# Design review: a helical minibinder against FlgN

The target is the flagellar biosynthesis protein FlgN from Desulfobulbus, or possibly one domain of it. Its site is a long, largely helical surface on which leucines, isoleucines and methionines lie among polar and charged side chains.

Target sequence: MDNALIEQSLTQYRRIAEMYGQIEQALQNRQMDTLASLCADMNILQEEIKGNDAAMLDLLRQSPALKKDERMRELVALMDKIRGQNNRLTVQLKNIMAVQRSELQKLQQGSTVLQGYRPASDHTGKRISVSN

Starting design, a minibinder of 92 residues: MIKKKPKKIYKALEKLMDYYLYQQFKITKNIAFIVSLFSPKIRKKLEKQSPKYKKKVEKSMKNFEINFEEIERIEEEIEEELEELKEEFEND

Backbone model:
Amino acid sequence: MDNALIEQSLTQYRRIAEMYGQIEQALQNRQMDTLASLCADMNILQEEIKGNDAAMLDLLRQSPALKKDERMRELVALMDKIRGQNNRLTVQLKNIMAVQRSELQKLQQGSTVLQGYRPASDHTGKRISVSN
Amino acid sequence: MIKKKPKKIYKALEKLMDYYLYQQFKITKNIAFIVSLFSPKIRKKLEKQSPKYKKKVEKSMKNFEINFEEIERIEEEIEEELEELKEEFEND
């Protein structure tokens, strides 16, 4: 009975690590439909893990000897692996967003500059109506 | 930094599990935003200078930065809890 909860937790955390690997690959290859599908699947898995995490914590609270179980060390090793995956993924997302932010800002600034408001009255900071 | 928490394994694990779920939720939201930026529909609306879509994208970029700051802050907490948990398993 208690072994089933521990094994289910290990299975769930291994699945997270597997899905993060898939997300990293899909992001590197710009596979946006795959990324959207993986994120939806991750959200479902996270809801299942939330419930199992609560049961695992109750088990540990009532059975402190389980902290010496090798499967608990394996769970922590999985968490440490997932931490590394999160850190790498965060860097990838930051880099992609920095490029996209720059491209979008150039579009906004270029459109404003190209519209060419009359300099003497429009650039003084008065409340001037927006023009096309 | 240890914020005066008892060194009981289930408390450290509880915080760690909560931190991971929160951080993963924020990462997933940021991925969804990036996916939307590569959508041909949204790209066309931005190229046509749609005010509605420009405002929508600017708001989402602000949320992306907020989520990123939270992800980085939580990473420091995860590091602390992981080290505490590893010590508990090695010393007992």

The binder's first helix runs along target L57, M79, L93 and M32. A short second helix follows, and the third travels back past target M97, R83 and V76. All structures and outcomes here are computed rather than measured, with effects on binding inferred from how the modelled interfaces are rated. Each trial alters the working design, meaning the best one so far, and is compared with it.

## 1. K41H

K41H: no change in predicted binding. Position 41 is on the binder's second helix, where neither lysine nor histidine keeps a lasting contact with the target. That probably explains why the positive charge is dispensable. The working design keeps K41.

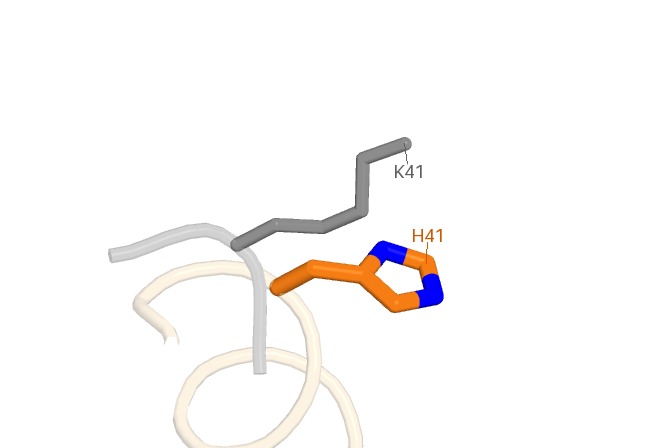
K41H, with no target residue near enough to draw; close-ups show the old side chain in gray, the new one in orange and any target residues in blue. These views use one predicted model apiece and draw its polar contacts as dashes; some don't hold up in repeat predictions, and the text doesn't count them.

## 2. Q24T

Taken alone, the Q24T variant may well bind as tightly as the working design, according to the prediction. On the first helix, glutamine rests against target Y20 and hydrogen-bonds to target Q46. The shorter threonine still reaches both, hydrogen-bonds to each and also touches target M42. One polar arrangement seems to substitute for another, and the change is not kept.

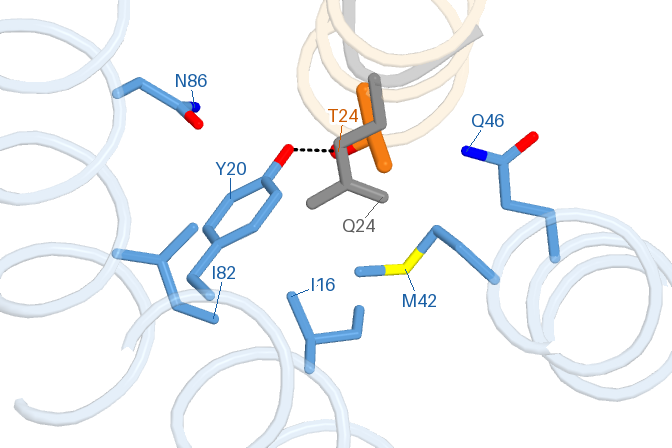
Q24T among target Y20, M42 and Q46.

## 3. F64Y

Benchmarked against the working design, F64Y ranks about equally for predicted binding. Either ring on the third helix lies against target L93 and M97. Tyrosine adds a hydrogen bond to the backbone of target L93, while binder F38 loses touch with target I96. The added bond brings no evident net benefit, and tyrosine is not adopted.

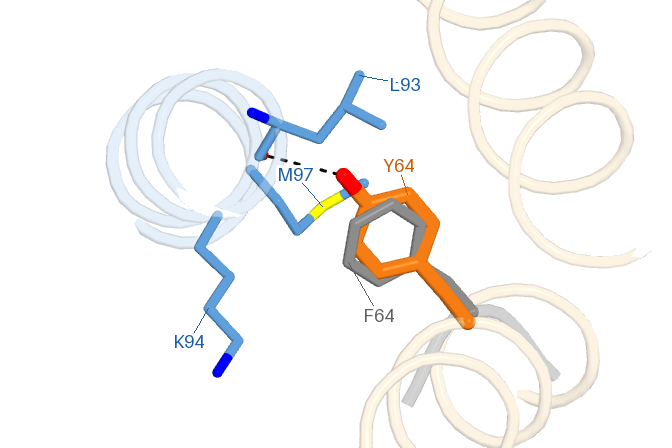
F64Y beside target L93, K94 and M97.

## 4. L13H, E14L and E90D

If L13H, E14L and E90D are made, the binder is predicted to bind far worse. On the first helix, L13 nestles against target L57 and M79, whereas histidine meets target L60 instead. Position 14 stays against target L57, and position 90 gives up only a glancing contact with target R73. A polar ring in a hydrophobic patch is the likeliest cause, although the trial does not isolate it. None of the changes is kept.

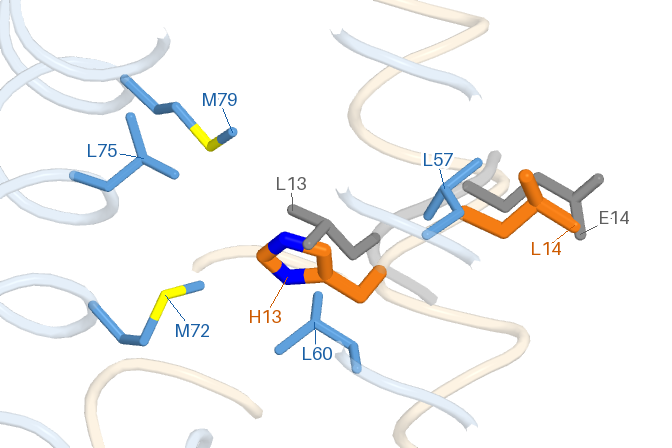
L13H and E14L near target L57, L60 and M79.

## 5. V35A

For V35A, predicted affinity relative to the working design falls sharply. Valine, late in the first helix, touches target M32 and L35, but alanine reaches only the leucine. Removing the branched side chain probably leaves this hydrophobic patch poorly covered, and a new salt bridge from binder D92 to target R73 does not compensate. V35 stays.

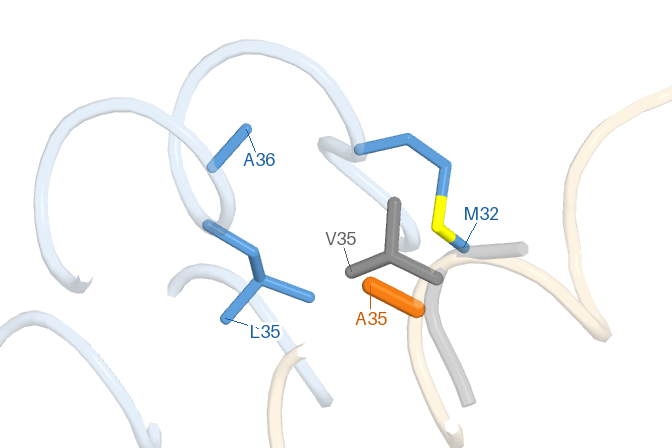
V35A facing target M32, L35 and A36.

## 6. F64A

F64A: a better binder in the prediction. Alanine keeps the contact with target M97 and gives up target L93. Meanwhile binder F68, a helical turn away, gains target M97, and binder T28 gains target M42, though some other first-helix contacts lapse. Since phenylalanine and tyrosine fare alike here, removing the ring may let neighbouring side chains settle more comfortably. F64A enters the working design.

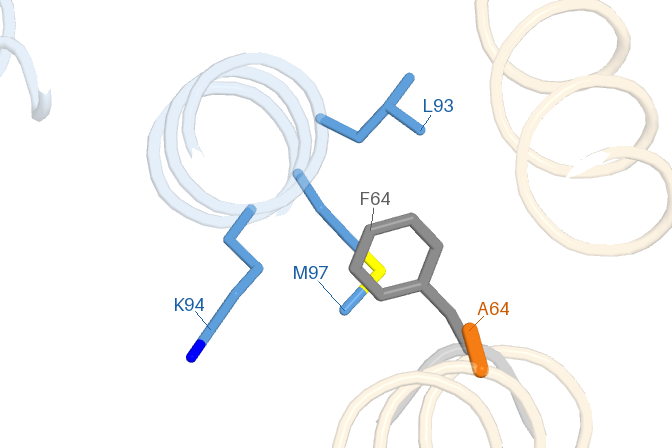
F64A beside target L93, K94 and M97.

## 7. I31R, F38M and E47Q

Taken together, I31R, F38M and E47Q give a variant that may well bind far less tightly, by the computed comparison. On the first helix, I31 sits among target I23, L35, C39 and L93. Arginine trades target L35 for L89 and brings a charge into these nonpolar surroundings. Methionine at 38 loses the ring's contact with target Q100, while position 47 still touches target L107. The cost of burying a charge is a plausible explanation, but it is not tested separately. The set is dropped.

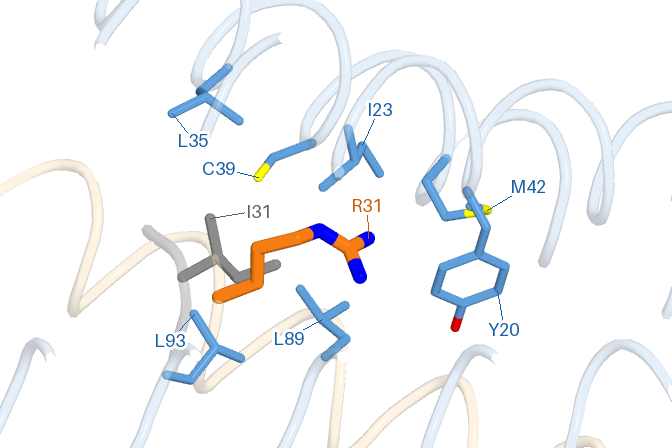
I31R among target I23, L35, C39, L89 and L93.

## 8. I78W

Set against the working design, I78W ranks about level for predicted binding. Both side chains lean on target R83 from the third helix, so the larger ring finds no new partner. Binder Y20 shifts from target M79 toward target Y13 and I16, losing its hydrogen bond to the target backbone. These gains and losses may cancel, and I78 remains.

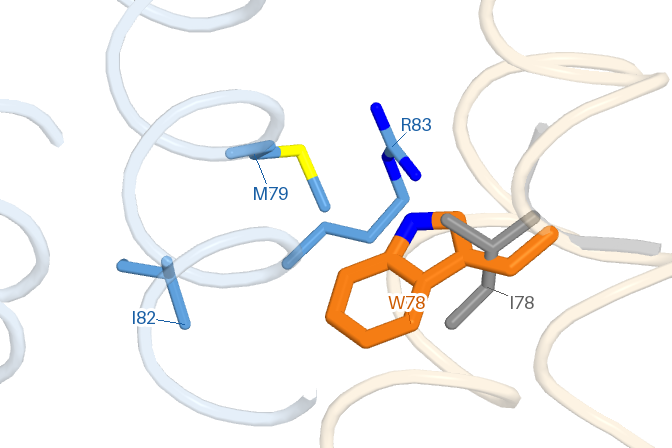
I78W near target M79, I82 and R83.

## 9. L16M, I31L and L85A

With L16M, I31L and L85A made, the binder is expected to bind worse. Methionine at 16 keeps target M79 and adds target V76. Leucine at 31, as hydrophobic as isoleucine but differently branched, loses target L35. On the third helix, alanine at 85 no longer reaches target V76. Poorer fit at either 31 or 85 could account for the decline, and the working design is unchanged.

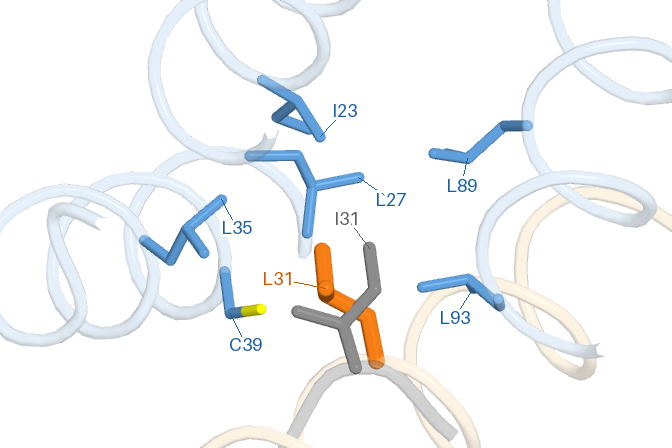
I31L among target I23, L35, C39 and L93.

## 10. Y10W, F33W and R43S

For the Y10W, F33W and R43S variant, modelled affinity falls. Early in the first helix, tryptophan at 10 extends the contact with target R61 to L60 and P64, while tryptophan at 33 stays on target M97. Serine at 43 loses arginine's hydrogen bond to target Q100 and its salt bridge to target E103. Those polar losses may outweigh the added aromatic surface, or the bulkier rings may themselves fit poorly. Nothing is carried forward.

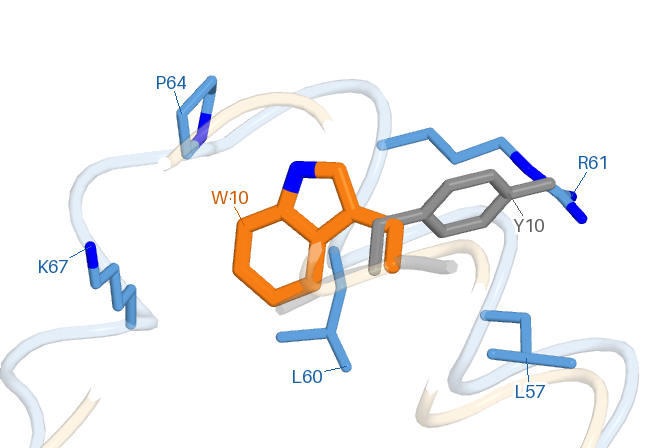
Y10W near target L60, R61 and P64.

## 11. L37M, F68M and E75R

L37M, F68M and E75R: essentially no change in predicted binding. Methionine preserves the contact with target Q100 at position 37, and those with target T90, L93, K94 and M97 at position 68. A flexible hydrophobic chain can apparently stand in for that ring. Arginine at 75 still touches target N87 but loses the hydrogen bond to it and the salt bridge to target R83, so these bonds seem dispensable in this combination. The changes are set aside.

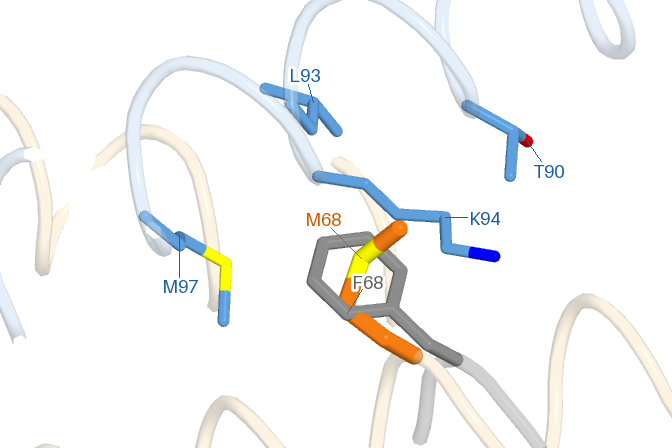
F68M against target T90, L93, K94 and M97.

## 12. F68W, L82P and D92E

In combination, F68W, L82P and D92E may well make binding far weaker, as modelled. In the working design, F68 covers the target from T90 to M97, L82 meets target M79, D80 and R83, and the terminal D92 grazes target K67 and K68. The variant cannot be placed reliably on the target, so its contacts offer no explanation. Proline could disrupt the third helix because it lacks the backbone amide hydrogen, and tryptophan could crowd the interface. All are discarded.

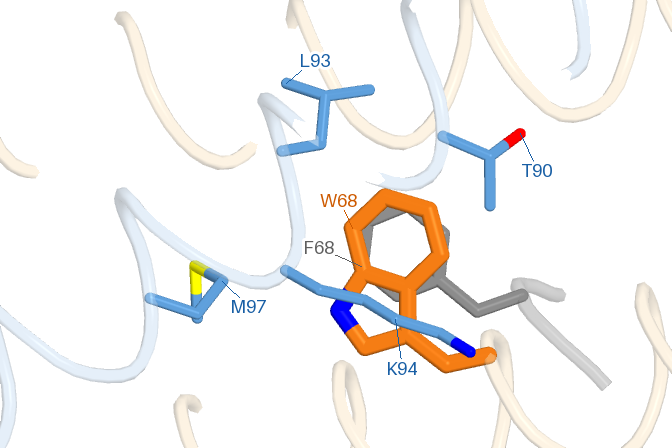
F68W with target T90, L93, K94 and M97.

## 13. L82I

Compared with the working design, L82I ranks about the same for computed binding. Isoleucine holds on to target D80 and R83 but lets go of target M79. This third-helix position appears to tolerate a modest change in hydrophobic shape. The working design retains leucine.

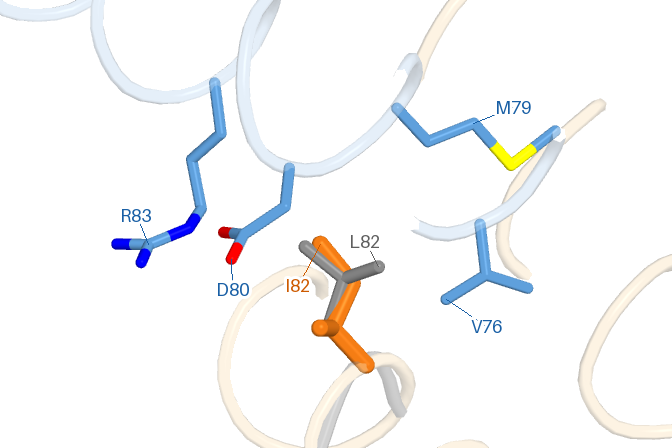
L82I near target M79, D80 and R83.

## 14. Y10V, Q23M and K54V

If Y10V, Q23M and K54V are made, the binder is predicted to bind better. Valine at 10 touches target L60 as well as R61. Methionine at 23 replaces a hydrogen bond to target N86 with close contact against the same residue. On the third helix, valine at 54 keeps target Q108 and adds target L104.

Better coverage of the target's leucines may explain the gain, though no single change can be credited. Binder R43 also loses its salt bridge to target E103, which suggests that this pairing is not essential. All three changes join F64A in the working design.

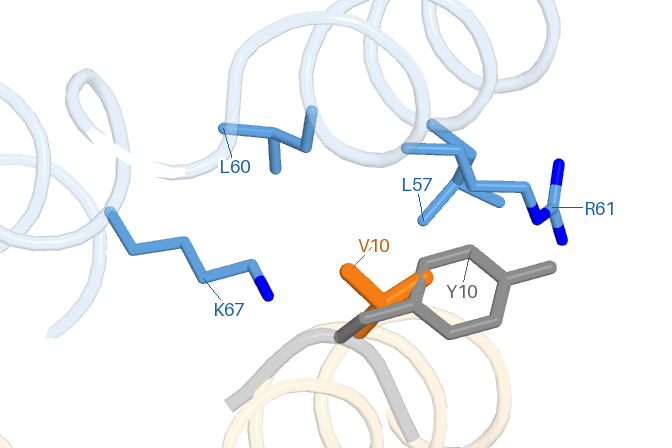
Y10V beside target L57, L60 and R61.

## 15. I31M, M61K and K86D

For the I31M, M61K and K86D variant, predicted affinity drops steeply. Beforehand, I31 contacts target L35, C39 and L93, M61 lies among target M97, Q100, R101 and L104, and K86 forms a salt bridge with target D80. No trustworthy arrangement emerges for the new complex, so any reason is conjecture. Lysine at 61 would put a charge on a partly hydrophobic patch, aspartate at 86 would face a like charge, and methionine would alter the fit at 31. The set is rejected.

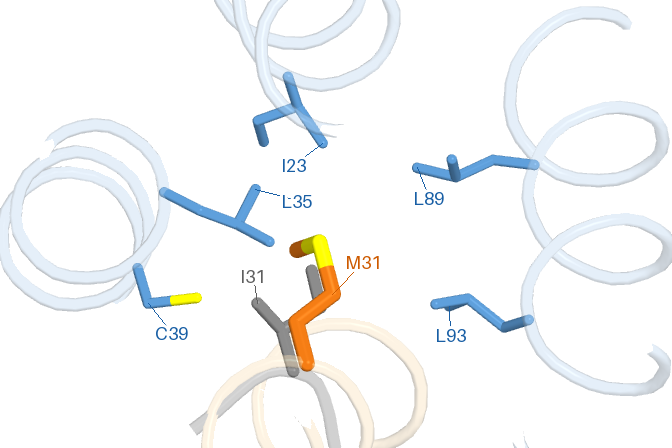
I31M with target L35, C39 and L93.

## 16. E14V, Q24I and T28I

E14V, Q24I and T28I: predicted binding stays about where it is. Valine at 14 remains on target L57 but forfeits the salt bridge to target R61. Isoleucine at 24 gives up the hydrogen bond to target Q46 and adds contact with target M42, while position 28 keeps target C39 and M42. Extra hydrophobic surface on the first helix may simply offset the lost polar bonds. These changes are not retained.

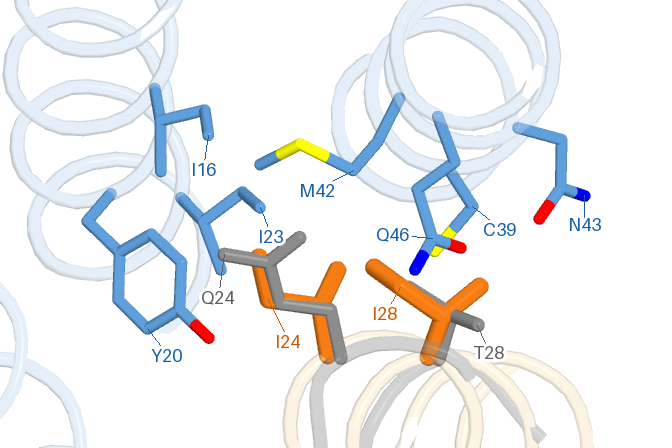
Q24I and T28I along target Y20, C39, M42 and Q46.

## 17. K41H

On its own, K41H may well leave predicted binding as tight as that of the current working design. As in trial 1, neither side chain engages the target consistently, so the changes adopted since then seem to give this position no new role. Lysine stays.

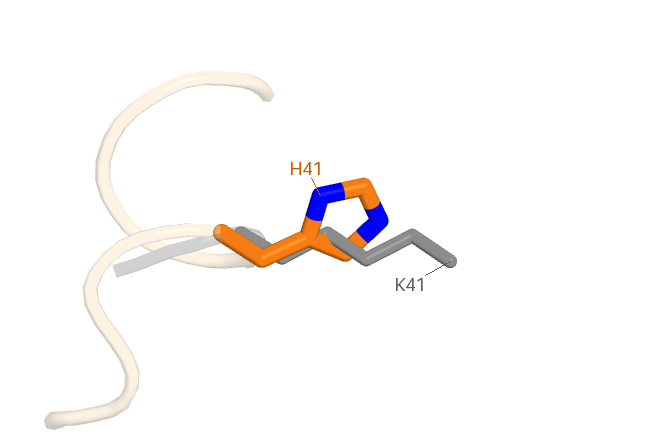
K41H, with no target residue close enough to appear.

## 18. Y20F, V35I and L82V

Benchmarked against the working design, the Y20F, V35I and L82V variant ranks lower for predicted binding. Without its hydroxyl, binder residue 20 loses the hydrogen bond to the backbone of target M79 and lies against target Y13 and I82. Isoleucine at 35 adds target A36, and valine at 82 trades target M79 for R83. Reduced contact around target M79 may matter, but the same hydrogen bond disappears in trial 8 without a net penalty, so it is a doubtful sole cause. The set is not kept.

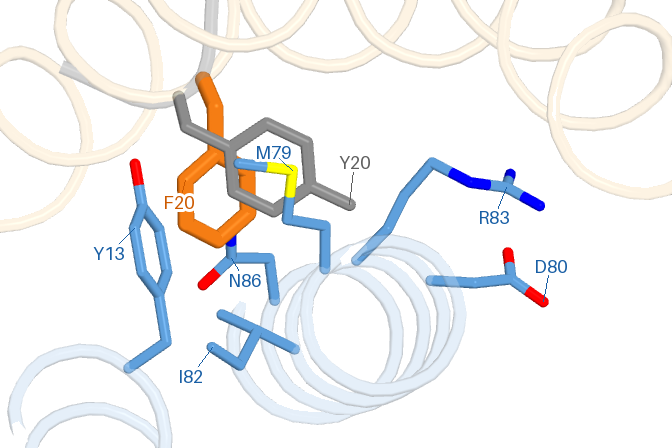
Binder Y20F near target Y13, M79 and I82.

## The resulting design

The best design overall carries Y10V, Q23M, K54V and F64A. It ranks above the starting design for predicted binding, and its interface is modelled with confidence.

Final sequence: MIKKKPKKIVKALEKLMDYYLYMQFKITKNIAFIVSLFSPKIRKKLEKQSPKYVKKVEKSMKNAEINFEEIERIEEEIEEELEELKEEFEND

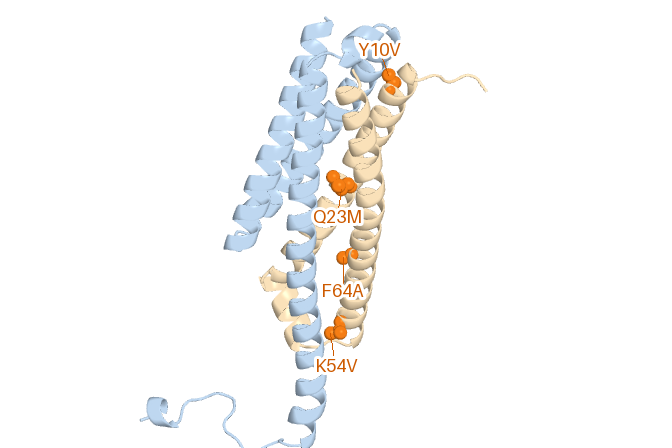
The whole final complex, with the target in pale blue, the binder in pale orange and side chains that differ from the start as orange spheres.

## What this target wants from a binder

The predictions favor a well-fitted hydrophobic face on the first helix, with L13 against target L57 and M79, I31 among target L35, C39 and L93, and V35 against target M32 and L35. The evidence is most direct at 35, where alanine alone is very costly. Support for L13 and I31 comes from combined changes. Position 24 is more permissive and accepts polar or hydrophobic side chains.

On the third helix, the predictions favor alanine over an aromatic ring at 64. Hydrophobic side chains at 61, 68, 82 and 85 carry much of that helix's modelled contact, and K86 pairs with target D80. Valines at 10 and 54 and methionine at 23 are favored as a group.

The predictions argue against shrinking V35. Less directly, they also warn against polar or charged residues at 13, 31 and 61, proline at 82, an acid at 86, and trimming R43 or L85. None of the variants with an added tryptophan improves predicted binding, so fit appears to matter more on this surface than bulk.